The target is hydrogenase maturation factor HypA from Helicobacter.

Target sequence: MHEYSVVAALLETCMEYLESNNATAVTSIKISIGQRANIDKTLLESAFDVLKADFPQISNAKIDIITKKLMLTCKDCGGEFHNLSNPTYPFCNGKNTQITQGRDILLESLELEIKEKK

Starting design, a 73-residue minibinder and the first reference: QEIVKGGRKRFEIRVPLEASYERLFKFFERLPDSTLKKVARLILKRFKRGGERSFDEELFIIFLILRRRKRKA

In silico complex, binder last:
Amino acid sequence: MHEYSVVAALLETCMEYLESNNATAVTSIKISIGQRANIDKTLLESAFDVLKADFPQISNAKIDIITKKLMLTCKDCGGEFHNLSNPTYPFCNGKNTQITQGRDILLESLELEIKEKK
Amino acid sequence: QEIVKGGRKRFEIRVPLEASYERLFKFFERLPDSTLKKVARLILKRFKRGGERSFDEELFIIFLILRRRKRKA
């Protein structure tokens, strides 16, 4: 997954929300980058700045990019942990674990400016 | 969910941002030449710094689009 591909998906989604809500602008965007999403936050910000110039309804939006730690959940006891070096849950020593957060890049929220009708 | 205040609506979405080759091609196809060329230059700078070259789907799509536009002009 590449930074420009992520921004392309973001901008398309923003345009869909603008159209379906008859909105004039996107004022705020919040994205989360999972620790294992293989996306550089700085490069993602740079790609957004480059591409947004062609989208005047989005170009002034405030973008907030947060990172989320990788989270593993033990299927044996339900415990959650963040240890990337050891996939064994430290309190029950369960080895039946899975990644439950931090693999994806998510669009968390959007804020739109709605045109007043008159 | 939707929150409305002062002519603004906020949406809590929480969906993955995923792009396919087809979506990316259609997205780039609508951009002006100047933007596509700027993106290509930035991608190429990254390859030079990395020291190793690999296939870049974004760069391939950009050059394909620009070549097609040149032939139609």

All structures and binding outcomes described here were computed by a model, not measured in an experiment.

The first variant carried E18L + R23H. In the starting design, E18 sat in a loop of the binder and only grazed A9 of the target, while R23, on the binder's first helix, formed a salt bridge with the target's E12. For the binder carrying E18L + R23H, the association with the target was predicted to be on par with the reference, which was retained. L18 still only grazed A9, and H23 kept no more than a slight contact with E12. The lost salt bridge was probably worth little here, although a small effect of either replacement could have been hidden by the other.

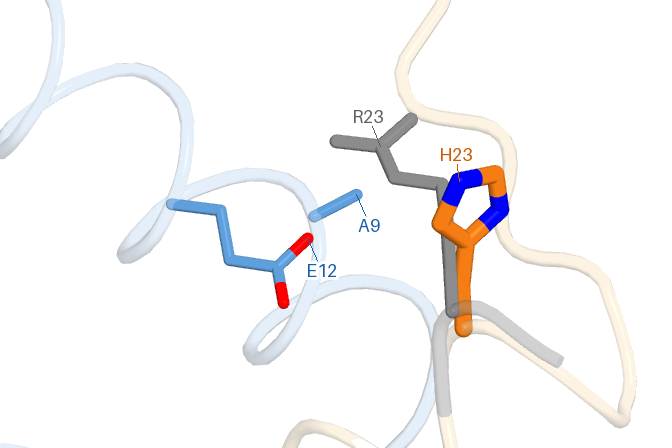
Close-up of R23H with target residues A9 and E12; the old side chain is gray, the new one orange and the target's residues blue. These views use one predicted model apiece and draw its polar contacts as dashes; the discussion ignores those that don't recur across predictions.

The next variant combined K9L + I13L, both on the binder segment that runs alongside a target strand. K9 paired with L112 of the target through backbone hydrogen bonding and rested its side chain against I114. I13 paired in the same way with E108 and touched Y17, L107 and L110. With K9L + I13L, the binder may well have bound the target more avidly, by the model's prediction, and this design became the new reference. L9 kept its backbone pairing and reached N21 as well as I114, while L13 kept all the contacts of I13. R14 of the binder lost its salt bridge with E108 and its backbone bonds to L107 and E108, evidently without cancelling the gain. An apolar side chain probably suited I114 better than a charged lysine, but the two replacements were not separated.

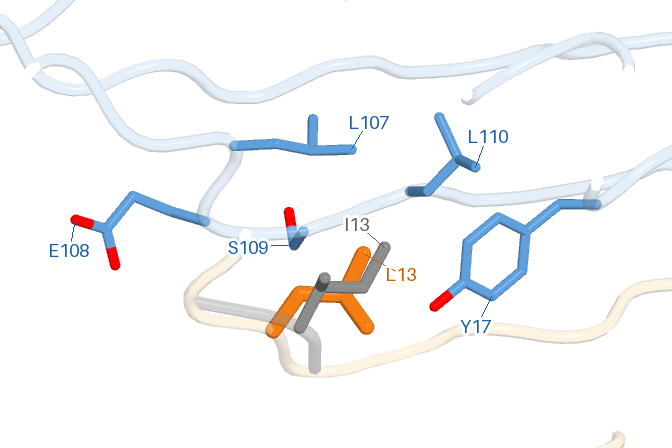
Close-up of I13L with target residues Y17, L107, E108, S109 and L110.

V15I + E58Q followed. V15 hydrogen-bonded through its backbone to that of L107. E58, on the binder's third helix, touched Y4 of the target, and its side chain hydrogen-bonded to the backbone of S5. The V15I + E58Q variant probably bound as strongly as the reference, according to the prediction, and was not carried forward. I15 added a contact with Y17, and Q58 hydrogen-bonded to the backbone of M1 and Y4 while touching H2 and Y4. Glutamine, though uncharged, can still hydrogen-bond, which may be why removing the charge cost nothing visible.

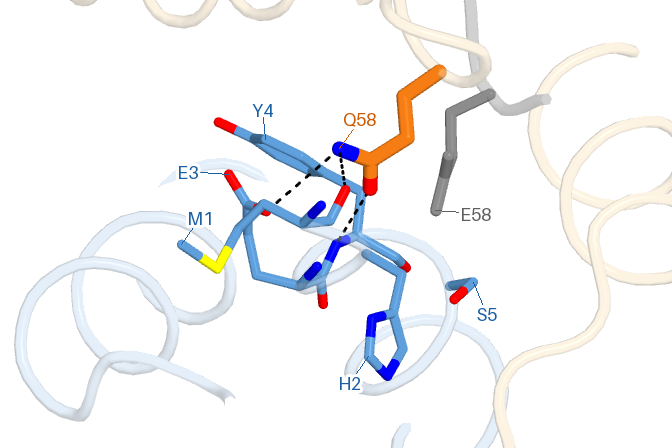
Close-up of E58Q with target residues M1, H2, E3, Y4 and S5.

L9D + I43V was built on the same reference. L9 touched N21 and I114 and paired with the backbone of L112; I43, on the binder's second helix, lay against Y4 of the target. L9D + I43V was predicted to be a loss for binding, and the reference stood. D9 kept the backbone pairing and the contact with I114 but no longer touched N21, and V43 still met Y4. A charged aspartate beside the apolar I114 is a plausible cause, though the shortened side chain at position 43 may have contributed.

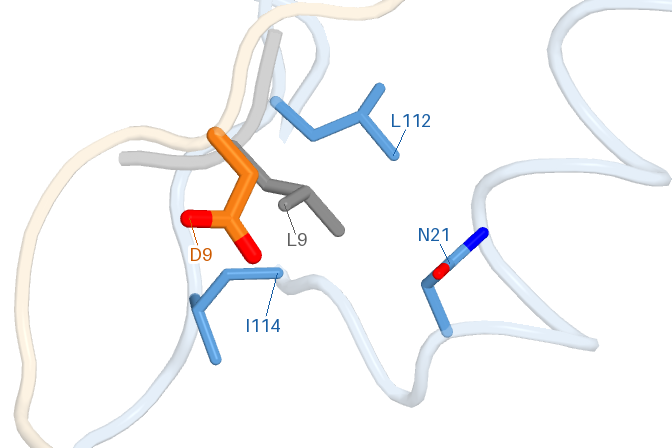
Close-up of L9D with target residues N21, L112 and I114.

Position 9 was replaced again in L9I + E18K. L9 made the contacts just described, and E18 lay near D104 of the target, a pairing of like charges. L9I + E18K was evaluated for its effect on binding to the target, and the predicted call was neutral; the reference did not change. I9 kept the backbone pairing and the contact with I114 but, like D9, lost N21. K18 no longer faced a like charge and only skimmed A9. Isoleucine is as apolar as leucine, which may explain why it was tolerated; the lost N21 contact was apparently not decisive.

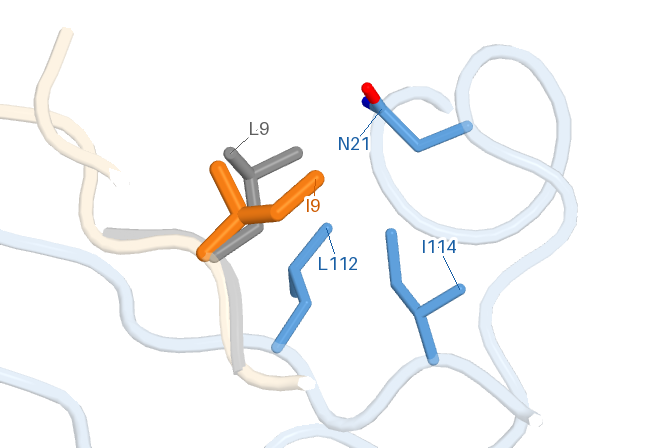
Close-up of L9I with target residues N21, L112 and I114.

L13I + E58Q returned position 13 to its starting residue. L13 touched Y17, L107 and L110 and paired with the backbone of E108, while E58 touched Y4 and hydrogen-bonded to the backbone of S5. Once L13I + E58Q was introduced, the binder became, by prediction, neither a tighter nor a weaker binder, and the reference was kept. I13 retained Y17, L107 and the backbone pairing but not L110. Q58 hydrogen-bonded to the backbone of M1, Y4 and S5 and touched H2 and Y4. Leucine and isoleucine are equally apolar and similar in size, so position 13 probably accepts either.

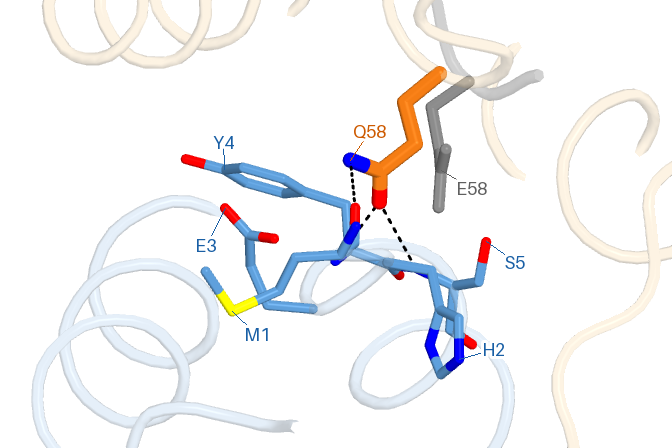
Close-up of E58Q with target residues M1, H2, E3, Y4 and S5.

L17W + V39L enlarged two apolar side chains. L17, in a binder loop, occupied a pocket formed by V6, A9, L10, I31, I105, L106 and L107 of the target, and its backbone paired with I105. V39, on the second helix, touched Y4. For the binder carrying L17W + V39L, the association with the target was predicted to be strongly disfavored relative to the reference, which remained in place. W17 kept the backbone pairing but lost I31 and L106, whereas L39 gained contacts with A47, V50 and L51. R46 of the binder also lost its salt bridge with E3. Tryptophan was probably too bulky for the leucine's pocket, but the variant does not isolate it from V39L.

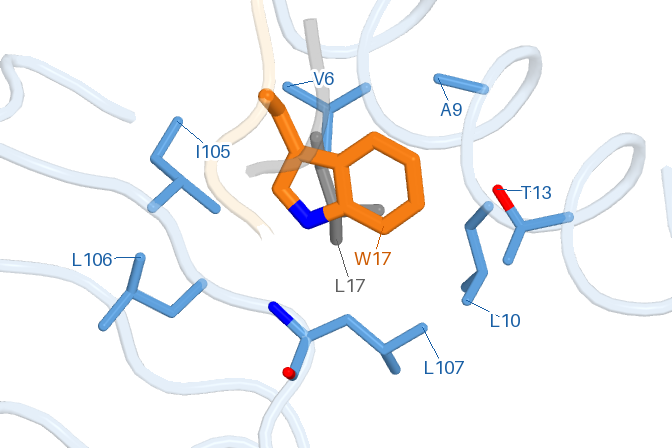
Close-up of L17W with target residues V6, A9, L10, T13, I105, L106 and L107.

R46M was a single replacement on the second helix. R46 formed a salt bridge with the target's E3 and also lay against L43. With R46M, the binder may well have bound the target more avidly, in the model's estimate, and it became the new reference. M46 touched M1 and L43 of the target. The side chains of the binder's D56 and E58 now hydrogen-bonded to the backbone of M1, while E58 gave up its bond to S5. An apolar side chain probably suited M1 and L43 well enough to outweigh the lost salt bridge.

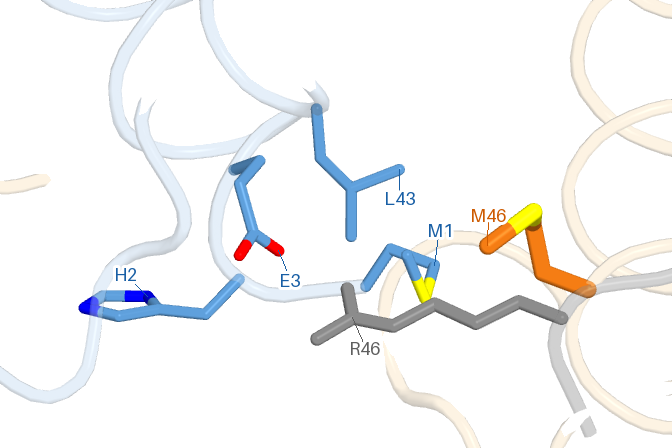
Close-up of R46M with target residues M1, H2, E3 and L43.

V4R + V39A came next. V4, on the binder's first strand, had no steady contact with the target, and V39 touched Y4. The V4R + V39A variant probably bound less strongly, as predicted, and was set aside. R4 came only marginally close to I114, and A39 still reached Y4, but D56 and E58 lost their hydrogen bonds to M1. The smaller alanine offers less apolar surface to Y4, a likely though unisolated cause.

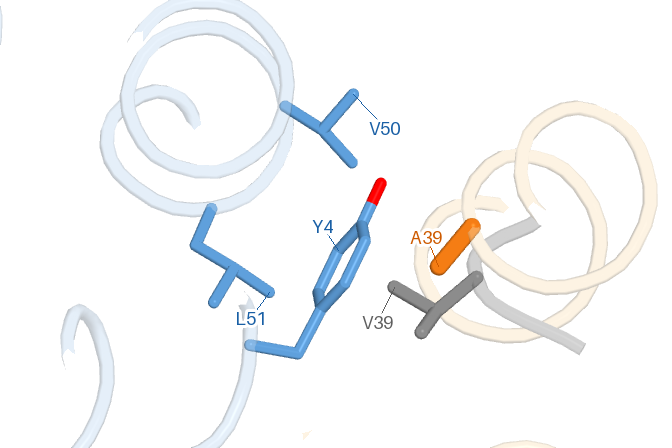
Close-up of V39A with target residues Y4, V50 and L51.

G7N changed a loop residue whose backbone paired with that of I114. G7N was predicted to be neutral for binding, and the reference carried on. N7 kept the same backbone pairing and gained no side-chain contact, which fits a position that works through its backbone.

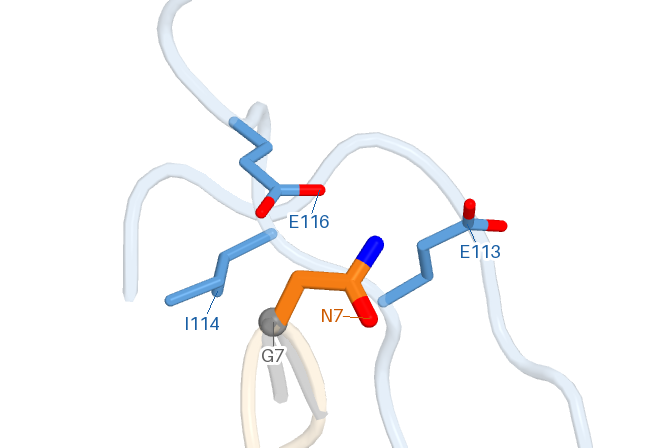
Close-up of G7N with target residues E113, I114 and E116.

P32S replaced a loop proline that rested against D54 of the target. P32S was evaluated for its effect on binding to the target, and the predicted call was unfavorable; the reference was retained. S32 hydrogen-bonded to D54 through both its backbone and its side chain, so the contacts alone do not explain the loss. Proline's rigidity may have helped hold the loop in shape.

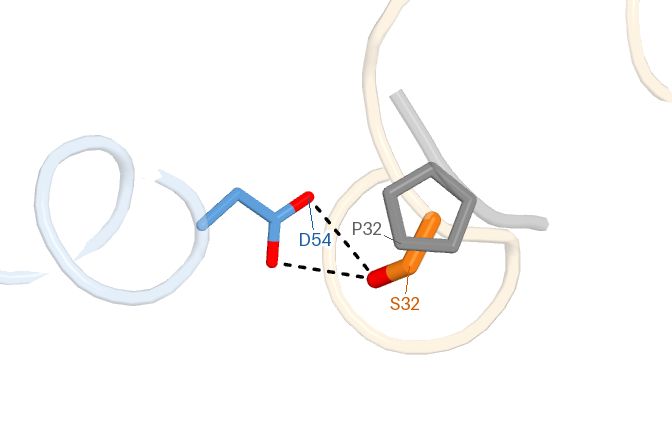
Close-up of P32S with target residue D54.

R14G removed a side chain that lay near K68 of the target, positive beside positive. Once R14G was introduced, the binder became, in the model's prediction, neither a tighter nor a weaker binder, and the reference was unchanged. G14 formed a backbone hydrogen bond with L107, and L13 regained L110. The like-charge contact was probably weak, since relieving it brought no visible benefit.

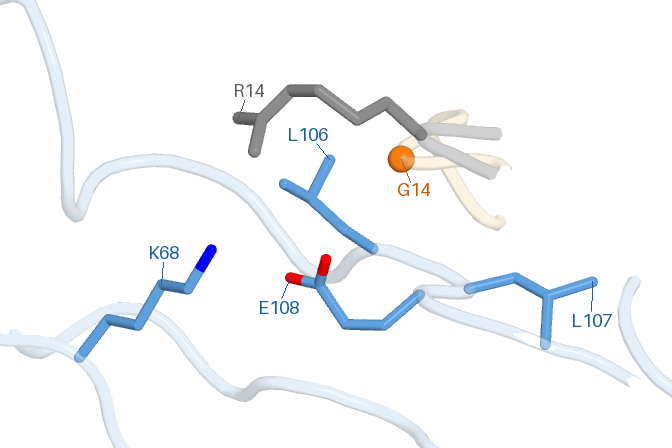
Close-up of R14G with target residues K68, L106, L107 and E108.

V15I + M46I paired two apolar exchanges. V15 hydrogen-bonded through its backbone to L107, and M46 touched M1 and L43. For the binder carrying V15I + M46I, the association with the target was predicted to be on par with the reference, which was kept. I15 again reached Y17, while I46 held M1 but lost L43. Both positions stayed apolar, which probably accounts for the small effect.

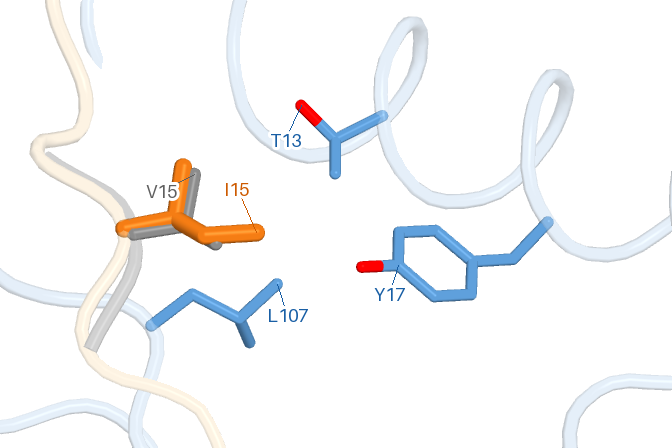
Close-up of V15I with target residues T13, Y17 and L107.

R10M altered a strand residue that made only slight contact with S109, L110 and E111. With R10M, the binder may well have bound the target just as before, by prediction, and the reference held. M10 settled against E111. An uncharged side chain gains little from an acidic neighbor, so the closer contact was probably of small value.

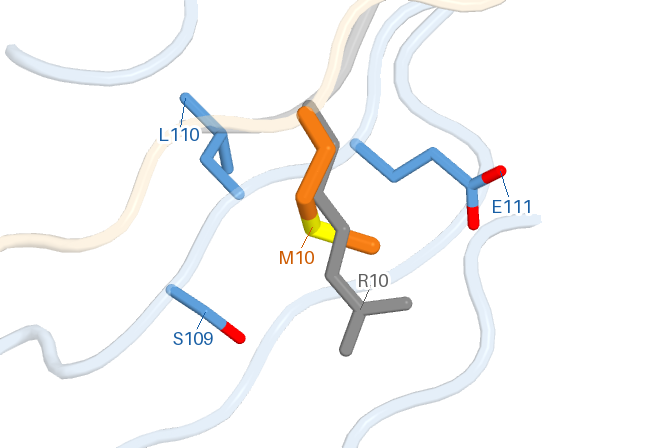
Close-up of R10M with target residues S109, L110 and E111.

F11Y added a hydroxyl to a strand residue that touched Y17, N21 and L112 and paired with the backbone of L110. The F11Y variant probably bound as strongly, according to the model, and was not adopted. Y11 kept Y17, N21 and the backbone pairing and gained a hydrogen bond to N21, while the contact with L112 passed to L9. The aromatic ring was preserved, and the new polar bond may have offset the lost apolar contact.

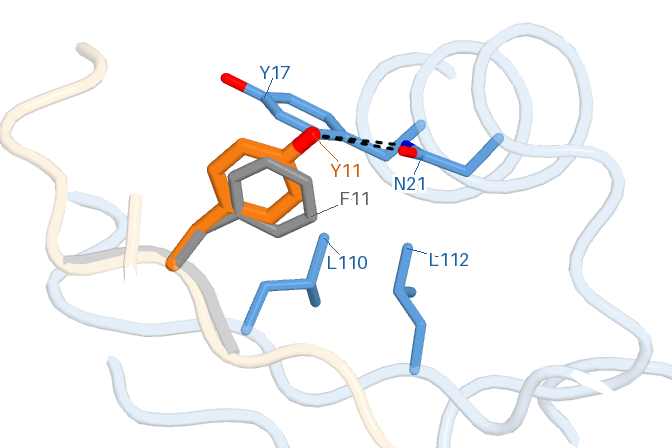
Close-up of F11Y with target residues Y17, N21, L110 and L112.

K38R + I43M modified the second helix twice. K38 lay against V50 of the target, and I43 touched M1 and Y4. K38R + I43M was predicted to be a loss for binding, and the reference remained. R38 formed a salt bridge with D54 but gave up V50. M43 kept Y4 but not M1, and M46 and D56 also lost their contacts with M1. The weakened grip on M1 is a likely reason, with neither replacement isolated.

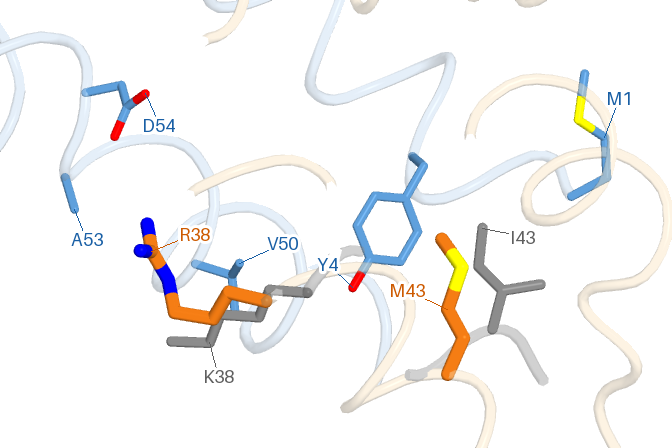
Close-up of K38R + I43M with target residues M1, Y4, V50, A53 and D54.

I43S tested position 43 alone, where I43 touched M1 and Y4. I43S was evaluated for its effect on binding to the target, and the predicted call was strongly unfavorable, leaving the reference as it was. S43 only skimmed H2 and Y4, and E58 lost its hydrogen bond to M1; a new salt bridge between the binder's R53 and the target's E3 did not compensate. Serine is small and polar, and probably left an apolar contact unfilled.

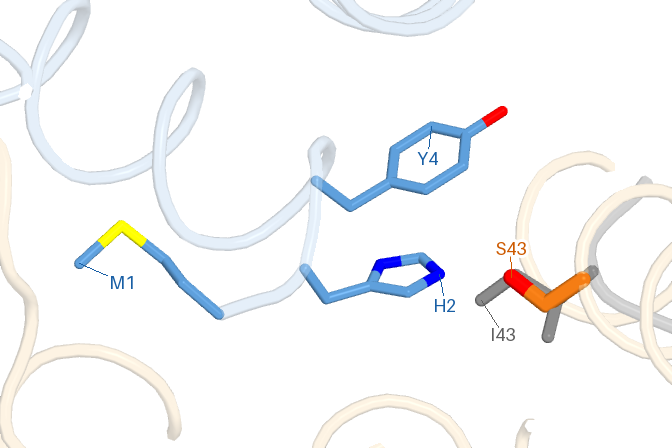
Close-up of I43S with target residues M1, H2 and Y4.

The best design overall was therefore the reference carrying K9L + I13L + R46M, which was predicted to bind better than the starting design.

Final design: QEIVKGGRLRFELRVPLEASYERLFKFFERLPDSTLKKVARLILKMFKRGGERSFDEELFIIFLILRRRKRKA

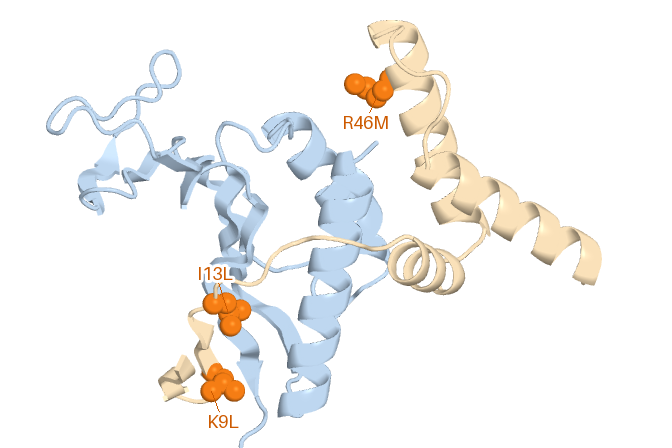
The whole final complex, with the target pale blue, the binder pale orange and the side chains that differ from the start shown as orange spheres.

Taken together, the predictions favor a binder that meets this target in two ways. The first is a strand, residues 7 to 15, whose backbone pairs with target residues 107 to 114. Within it, position 9 favored an apolar side chain: leucine arrived with a gain and isoleucine was tolerated, whereas aspartate came with a loss, each time alongside a second replacement. Position 13 accepted leucine or isoleucine, and position 11 an aromatic residue, phenylalanine or tyrosine. Positions 7, 10 and 14 tolerated the changes tried.

The second is the helix bearing positions 39, 43 and 46, which covers M1, Y4 and L43 of the target. Position 43 gave the clearest warning: serine alone was strongly unfavorable, and valine and methionine each appeared in weaker variants, so isoleucine is the safest choice. Position 46 favored methionine over arginine, and isoleucine seemed acceptable. Valine at position 39 is best kept, since alanine and leucine both appeared in losing combinations.

Between these regions, leucine 17 fills an apolar pocket and should probably not be enlarged to tryptophan, though that evidence is shared with V39L. Proline 32 is favored over serine. What to avoid, on these predictions, is a charge facing I114, a small polar residue facing M1 and Y4, and the assumption that a new hydrogen bond or salt bridge will repay a lost apolar contact.